# Substitutions in a minibinder against 3-hydroxybutyryl-CoA dehydratase

The target is 3-hydroxybutyryl-CoA dehydratase.

Target sequence: MPILVSTAGLAAYVGRRLVAENWFEIDQARIDRFAEVTGDHQFIHVDPVAARATPFGSTIAHGYLTLSLLPLLLEPIQLQPEDVSWGLNYGLDRLRFLAPVPASAAVRAVSTLLAVEDKGGDRLLMRSEVAVEIRGSDRPALAATTLAMWVLGAPPAA

Starting binder sequence: MNPEEARLFIKNFLEEWKLKVKNSKLSKADKKEQYKILKRSSKKIDVFFDAVDKTDDKDEKYFADDQAMLMLAPDLEQLIQIFENAQ

Here is the predicted structure of the unmutated complex.
Amino acid sequence: MPILVSTAGLAAYVGRRLVAENWFEIDQARIDRFAEVTGDHQFIHVDPVAARATPFGSTIAHGYLTLSLLPLLLEPIQLQPEDVSWGLNYGLDRLRFLAPVPASAAVRAVSTLLAVEDKGGDRLLMRSEVAVEIRGSDRPALAATTLAMWVLGAPPAA
Amino acid sequence: MNPEEARLFIKNFLEEWKLKVKNSKLSKADKKEQYKILKRSSKKIDVFFDAVDKTDDKDEKYFADDQAMLMLAPDLEQLIQIFENAQ
């Protein structure tokens, strides 16, 4: 469940670091399915026997798989304005893939709201600094500046 | 690992692989191909870390170990494939 905040209340969260409570495991089955849907079957992702012979010692998740999990990982710490009609992943200002995520490693999201911008037309643009942490490591899997667009208001009551 | 430690770690991995090749039952032709790839890998690592030593970007230095290992993935695939094809 996201964190519901009034539009006026969002300013109080700027600069506040939020950390997801639970860890999410990225297992080999998920990596294999991501390889199938994207066509990226590079051996380091899908061949555990060959990958064990490398310095990684295991397969690793695709960087884009970790990125694609952001909606799931962020959901419990996502600041959502009250009375939203809908929202969208507007984009990213920047993204770096950092530490590789070994198969079966667990990850979680960390987010800091940087800015809330009124775009007019009942739209709010929320810019956040996001990292995906790897359990047991001080090296994040990725760092990004995310852009969420929220459209305020509800459809007229039936 | 810092860049100095990472360079040594990876170079040692390549030397251990070279010893594995020397002691293997691979054909003479397959061993020659292994040594060619290992020489290429060693040169790539030196070029990479020489560039890292010159950068002011702290993230490039901090993550250089992981990036170097990822950069070698195609070479490692070829090295492994030769052993698998020889079975």
């Amino acid at each position: 469940m996201p964190i519901l905040v009034s539009t006026a209340g969002l300013a109080a969260y700027v600069g506040r670091r939020l950390v997801a409570e639970n860890w999410f495991e990225i297992d080999q089955a998920r990596i294999d399915r991501f390889a199938e849907v994207t066509g990226d079957h590079q051996f380091i992702h899908v061949d555990p026997v060959a990958a064990r012979a490398t310095p990684f010692g295991s397969t690793i998740a695709h960087g884009y798989l970790t990125l694609s999990l952001l909606p799931l990982l962020l959901e419990p710490i996502q600041l959502q304005p009250e009375d939203v009609s809908w929202g969208l992943n507007y984009g990213l200002d920047r993204l770096r893939f950092l530490a590789p995520v070994p198969a079966s490693a667990a990850v979680r999201a960390v987010s800091t709201l940087l800015a809330v911008e009124d775009k007019g037309g009942d739209r709010l643009l929320m810019r956040s600094e996001v990292a995906v942490e790897i359990r047991g490591s001080d090296r994040p899997a990725l760092a990004a500046t995310t852009l969420a667009m929220w459209v305020l208001g509800a459809p007229p009551a039936a | 690992m810092n860049p100095e430690e990472a360079r040594l770690f990876i170079k040692n991995f390549l030397e251990e692989w070279k010893l594995k090749v020397k002691n293997s039952k691979l054909s003479k032709a397959d061993k020659k191909e292994q040594y060619k790839i290992l020489k290429r890998s060693s040169k790539k690592i030196d070029v990479f870390f020489d560039a890292v030593d010159k950068t002011d970007d702290k993230d490039e230095k901090y993550f250089a170990d992981d990036q170097a290992m990822l950069m070698l993935a195609p070479d490692l695939e070829q090295l492994i494939q030769i052993f698998e094809n020889a079975q």

All structures and outcomes below are computed predictions, unverified by measurement.

## Asp66Val and Ile80Val

The likely effect of Asp66Val with Ile80Val is weaker predicted binding. In the starting binder, our first working design, both sit on helix 3. Asp66 touches target Pro100 and forms a salt bridge with target Arg139, while Ile80 rests on target Ala50 and Ala53. Valine removes the charge at one site and shortens the reach at the other, but the variant has no reliable bound structure to show which matters.

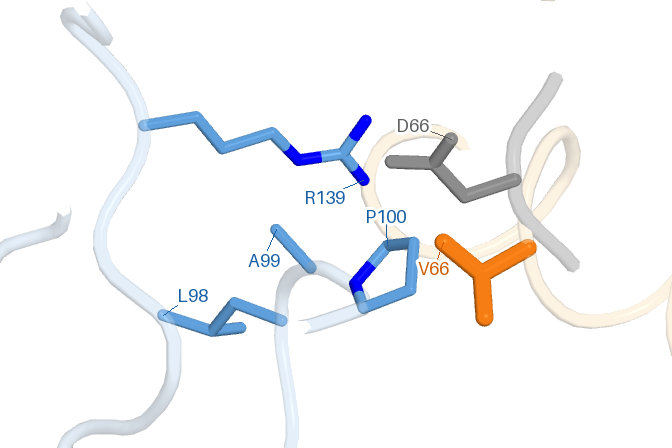
Asp66Val, with the old side chain in gray, the new one in orange, and target Leu98, Ala99, Pro100 and Arg139 in blue. The close-ups each come from a single predicted structure, whose polar contacts are dashed; the text goes by what most predictions agree on, which may be fewer bonds.

## Phe13Tyr and Asp65Leu

The Phe13Tyr and Asp65Leu variant is expected to bind far less tightly than the working design. Binder Phe13, on helix 1, lies against target Thr54 and Pro55, and binder Asp65 pairs with target Arg139. The variant cannot be placed with confidence. Losing the charge pair or burying a new hydroxyl could each be responsible.

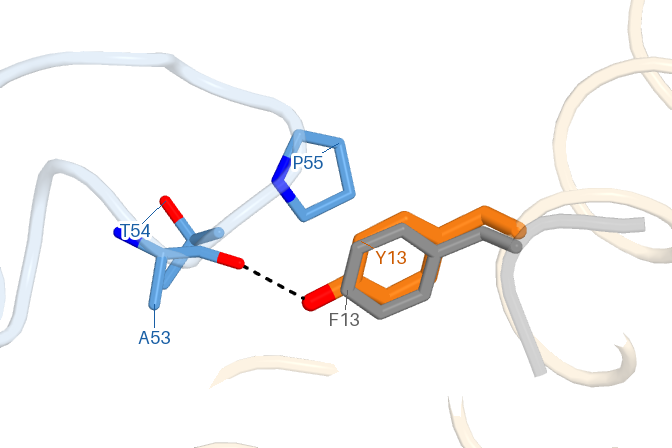
Phe13Tyr beside target Ala53, Thr54 and Pro55.

## Asp66Tyr and Leu76Phe

With Asp66Tyr and Leu76Phe, the modelled grip on the target is tighter than before. Binder Tyr66 gives up the salt bridge to target Arg139 but extends beyond Pro100 to the target's Phe56, Phe97, Leu98 and Ala99. Further along helix 3, Phe76 keeps leucine's contact with target Thr54 and adds Pro55, while binder Phe13 gains target Ala53.

Aromatic rings plausibly cover this largely nonpolar surface better, though neither substitution is tested alone. Both enter the working design.

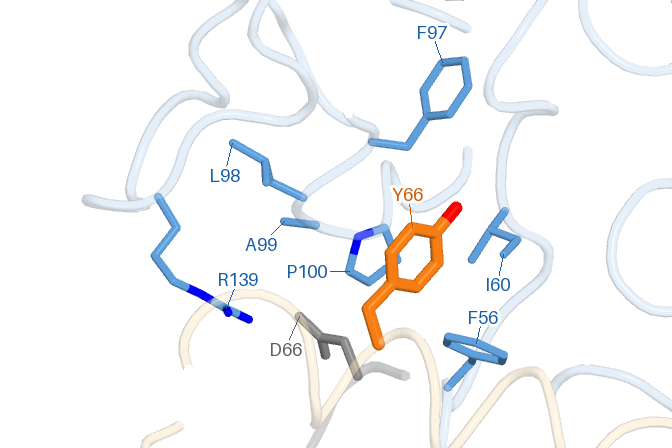
Asp66Tyr among target Phe56, Phe97, Leu98, Ala99, Pro100 and Arg139.

## Leu70Ala and Ala73Trp

The predicted effect of Leu70Ala with Ala73Trp is that binding gets much weaker. Trimming binder Leu70 nearly removes its contact with target Phe56. Binder Ala73 only grazes target Phe43, whereas tryptophan meets Phe43, Ile44 and Phe56. However, the binder shifts, and its Tyr66 loses target Phe97. My reading is that the bulky ring may gain its contacts by disturbing the fit elsewhere.

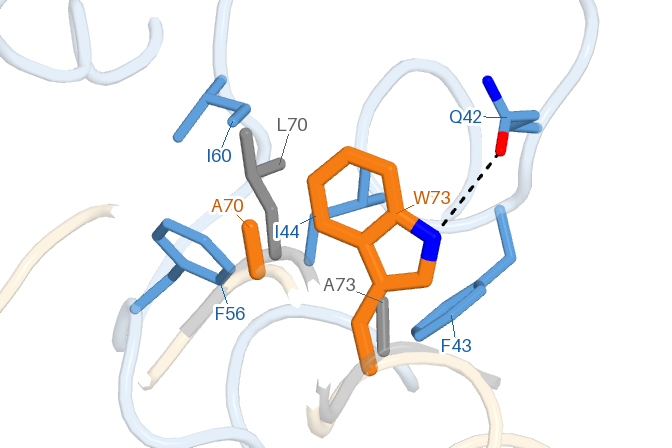
Ala73Trp and Leu70Ala near target Phe43, Ile44 and Phe56.

## Lys28Glu, Gln67Asn and Met69Arg

The variant combining Lys28Glu, Gln67Asn and Met69Arg is predicted to bind less tightly than the working design. Binder positions 28 (helix 2) and 67 (helix 3) make no lasting target contact before or after. Arg69 keeps methionine's packing against target Pro55 and Phe56 and adds a hydrogen bond to the Pro55 backbone.

Elsewhere, the backbone of binder Met1 gains a hydrogen bond to target Arg139, but binder Asp59 and Asp65 lose their salt bridges to target Arg96 and Arg139, respectively. Those losses may outweigh the gains.

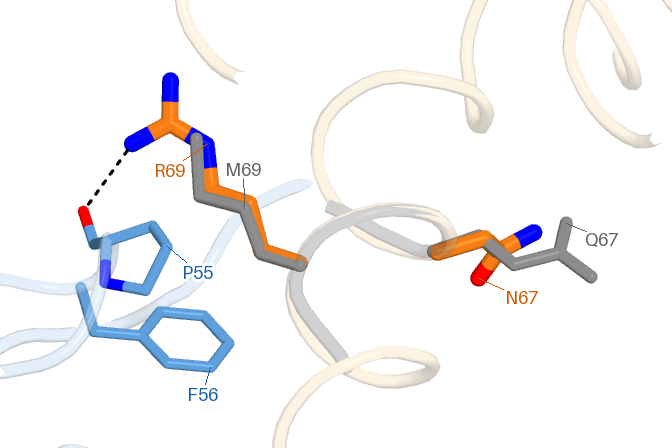
Met69Arg and Gln67Asn with target Pro55 and Phe56.

## Met69Glu and Glu77Asp

After Met69Glu and Glu77Asp, the computed grip is far looser than before. In the working design, Met69 covers target Pro55 and Phe56, and Glu77 leans on target Phe43. No dependable arrangement emerges for the variant. A carboxylate probably suits methionine's greasy site poorly, and aspartate may be too short to replace glutamate.

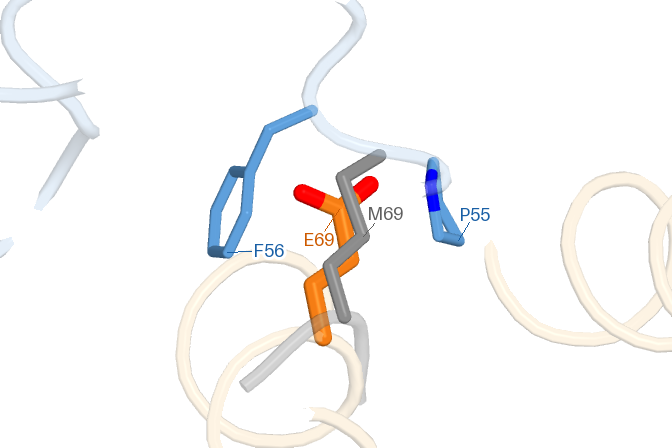
Met69Glu next to target Pro55 and Phe56.

## Tyr62Gln and Tyr66Phe

Tyr62Gln with Tyr66Phe leaves predicted binding about the same. Binder Tyr62 lies against target Leu98 and Arg139 and hydrogen-bonds to the latter through its backbone; glutamine only brushes Arg139. Binder Phe66 retains all of tyrosine's partners, and binder Asp59 picks up target Leu98. This suggests that the ring at 66 matters more than its hydroxyl. The working design keeps both tyrosines.

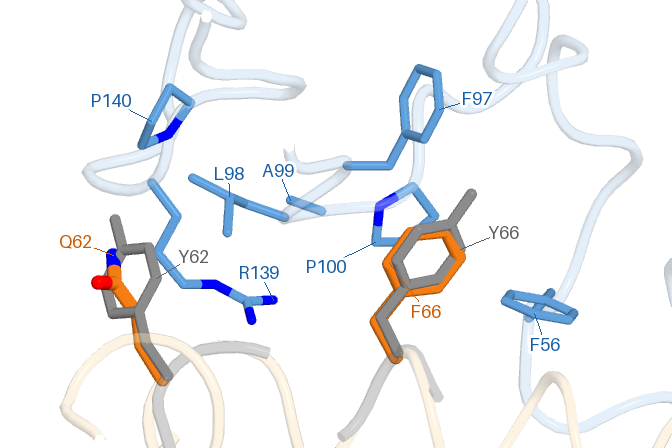
Tyr66Phe and Tyr62Gln with target Phe56, Phe97, Leu98, Pro100 and Arg139.

## Met69Ala and Ile80Val

The Met69Ala and Ile80Val variant is expected to hold the target less tightly than the working design. Binder Ala69 still meets target Pro55 and Phe56, but has less surface to offer. Binder Val80 keeps target Ala50 and loses Ala53. Although binder Ile10 now reaches target Pro55, thinner packing along helix 3 is a reasonable explanation.

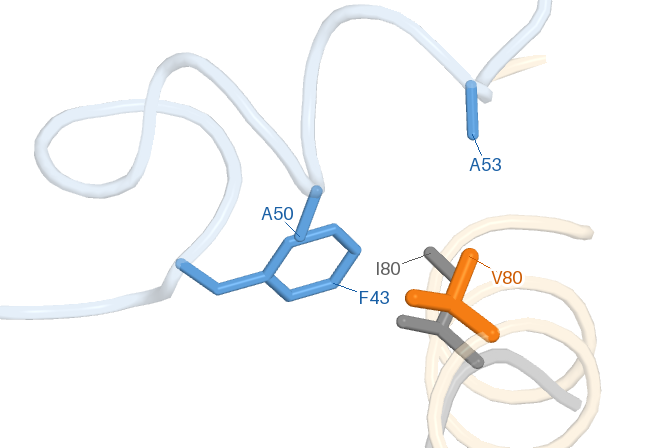
Ile80Val near target Phe43, Ala50 and Ala53.

## Phe9Val and Glu77Met

With Phe9Val and Glu77Met, the predicted grip is much looser. Binder Phe9 has only a glancing contact with target Pro55, which valine loses. Binder Met77 sits against target Phe43, as glutamate does. These small contact changes do not explain so large a drop.

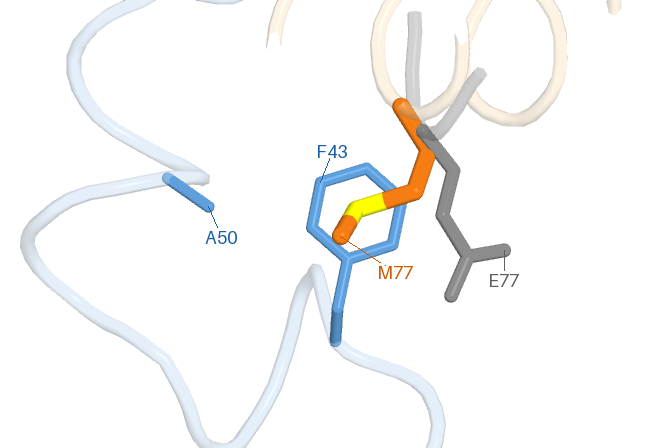
Glu77Met beside target Phe43 and Ala50.

## Tyr66Met and Ile80Lys

The expected effect of Tyr66Met with Ile80Lys is far weaker binding. The binder loses the ring that spans target Phe56 and Phe97 through Pro100, and gains a charge where its Ile80 meets target Ala50 and Ala53. Either could spoil nonpolar packing, but the variant's placement is too uncertain to tell.

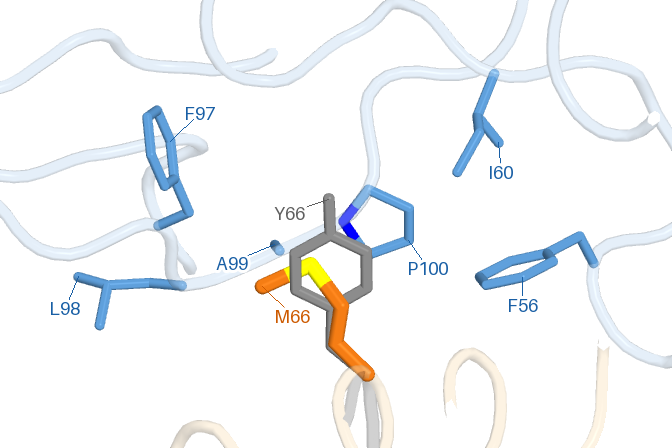
Tyr66Met, with the variant laid onto the earlier design's pose, near target Phe56, Phe97, Leu98 and Pro100.

## Asp65Arg and Tyr66Leu

The Asp65Arg and Tyr66Leu variant is modelled as binding far less tightly than the working design. Binder Arg65 cannot replace aspartate's salt bridge to target Arg139 and finds no stable partner. Binder Leu66 keeps target Phe97, Ala99 and Pro100 but loses Phe56 and Leu98, while binder Asp59 switches from target Arg96 to Arg94. The lost charge pair and the reduced coverage may both contribute.

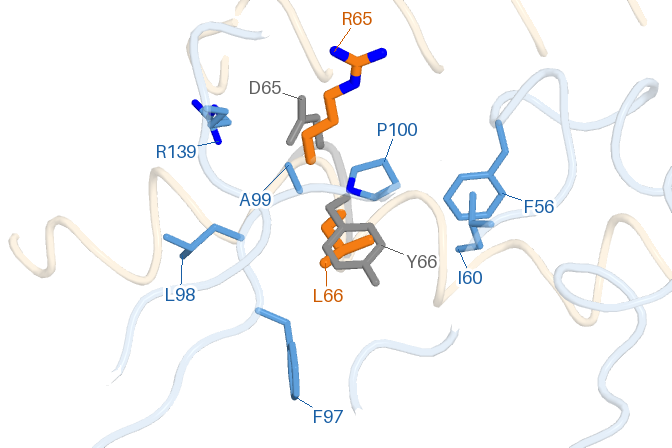
Tyr66Leu and Asp65Arg with target Phe56, Phe97, Leu98, Pro100 and Arg139.

## Ile10Leu and Glu84Arg

With Ile10Leu and Glu84Arg, the computed grip is tighter than before. Neither original residue has a persistent target contact in the working design. On helix 1, Leu10 now reaches target Pro55, perhaps because it branches further from the backbone. Near the end of helix 3, Arg84 forms a salt bridge with target Asp47, which glutamate would tend to repel. Either gain could account for the result, and both substitutions are carried forward.

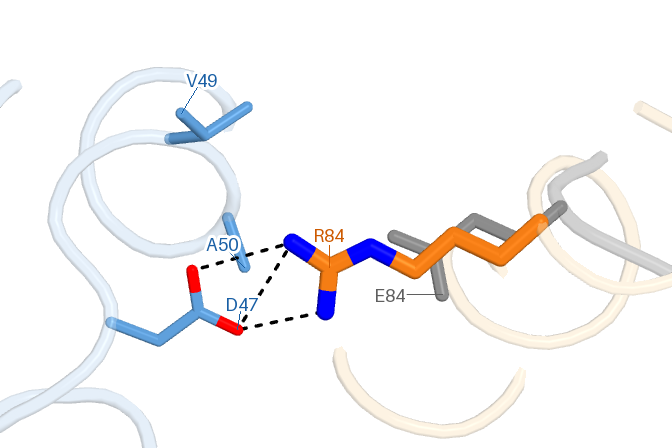
Glu84Arg near target Asp47, Val49 and Ala50.

## Leu10Asn, Tyr66Leu and Ile80Thr

Together, Leu10Asn, Tyr66Leu and Ile80Thr are predicted to make binding much weaker. Binder Asn10 scarcely reaches target Pro55, and binder Leu66 retains only target Phe56 and Pro100. Binder Thr80 meets target Ala50 as isoleucine does, and binder Ala73 gains target Phe43. All three substitutions reduce nonpolar surface, a plausible shared cause.

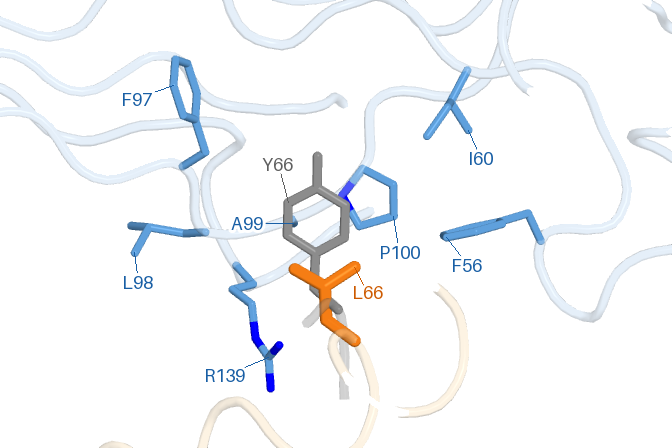
Tyr66Leu among target Phe56, Phe97, Leu98, Ala99 and Pro100.

## Phe63Ser, Glu77Tyr and Gln78Glu

The variant with Phe63Ser, Glu77Tyr and Gln78Glu is expected to bind more tightly than the working design. These helix 3 positions keep their roles: 63 touches target Leu98, 77 touches target Phe43, and 78 has no consistent partner. The gains appear elsewhere, as binder Tyr62, Ala73 and Ile80 pick up target Pro140, Phe43 and Ala53, respectively.

Tyrosine may suit target Phe43 better than glutamate does, or the smaller serine may let the helix settle, but the effects cannot be separated. All three join the working design.

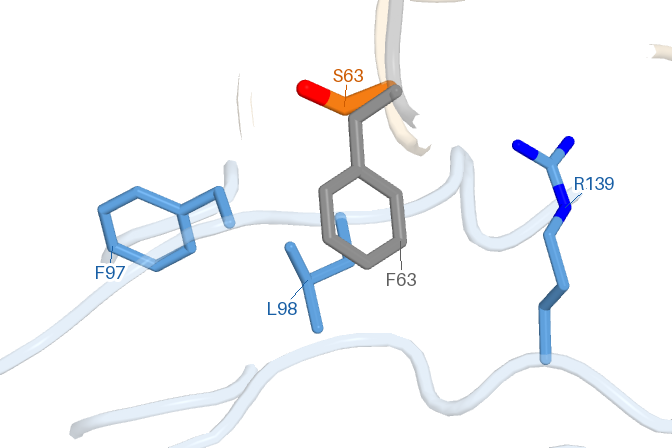
Phe63Ser beside target Phe97, Leu98 and Arg139.

## Tyr66Leu and Arg84Tyr

After Tyr66Leu and Arg84Tyr, the modelled grip is far looser than before. Binder Leu66 touches the same target residues as tyrosine this time, though perhaps less snugly. Binder Tyr84 loses arginine's salt bridge to target Asp47 and merely skims target Ala53. The lost charge pair is the more visible change, but leucine may share the responsibility.

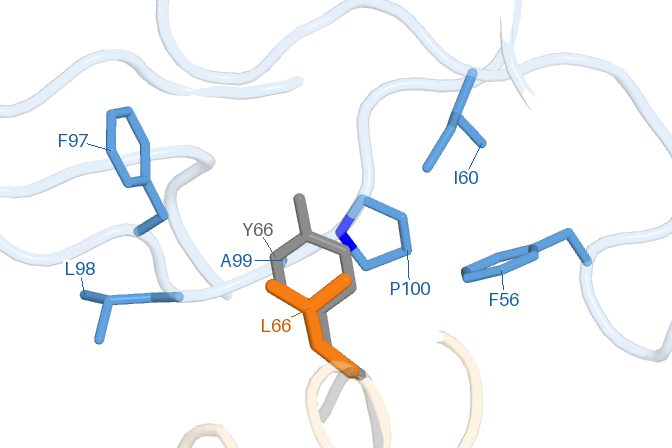
Tyr66Leu with target Phe56, Ile60, Phe97, Leu98, Ala99 and Pro100.

## What the predictions favor

The best design carries Ile10Leu, Phe63Ser, Asp66Tyr, Leu76Phe, Glu77Tyr, Gln78Glu and Glu84Arg. It is predicted to bind far better than the starting binder, with a confidently modelled interface.

Final binder sequence: MNPEEARLFLKNFLEEWKLKVKNSKLSKADKKEQYKILKRSSKKIDVFFDAVDKTDDKDEKYSADYQAMLMLAPDFYELIQIFRNAQ

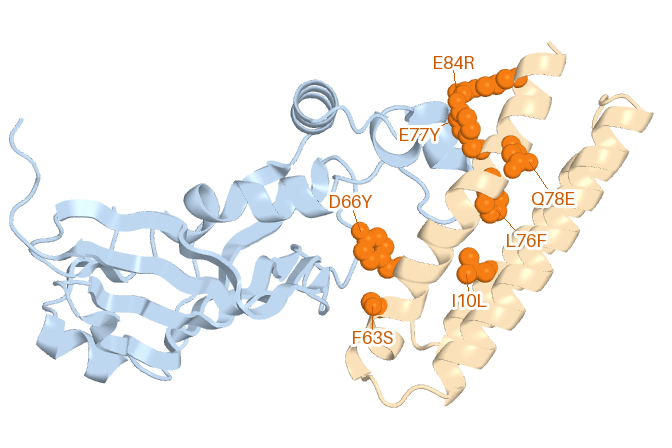
The final complex, with the target in pale blue, the binder in pale orange and side chains that differ from the start as orange spheres.

The predictions favor a largely nonpolar face on binder helix 3. Position 66 does best with an aromatic ring against target Phe56 and Phe97 through Pro100. Binder Met69 and Leu70 also cover target Phe56, a small Ala73 and Tyr77 meet target Phe43, and Ile80 spans target Ala50 and Ala53. Binder Phe76 joins Phe9, Leu10 and Phe13 from helix 1 around target Pro55, with binder Trp17 on target Ala53.

Around this face, complementary charges are favored: binder Asp59, Asp65 and Arg84 pair with target Arg94, Arg139 and Asp47, respectively. Binder positions 62 and 63 appear to tolerate smaller polar residues.

Because every variant combines substitutions, the cautions are inferences. The predictions argue against replacing the binder's ring at 66 with an aliphatic side chain, shrinking or charging 69 and 80, crowding 73 while trimming 70, and giving up the salt bridges at 65 and 84.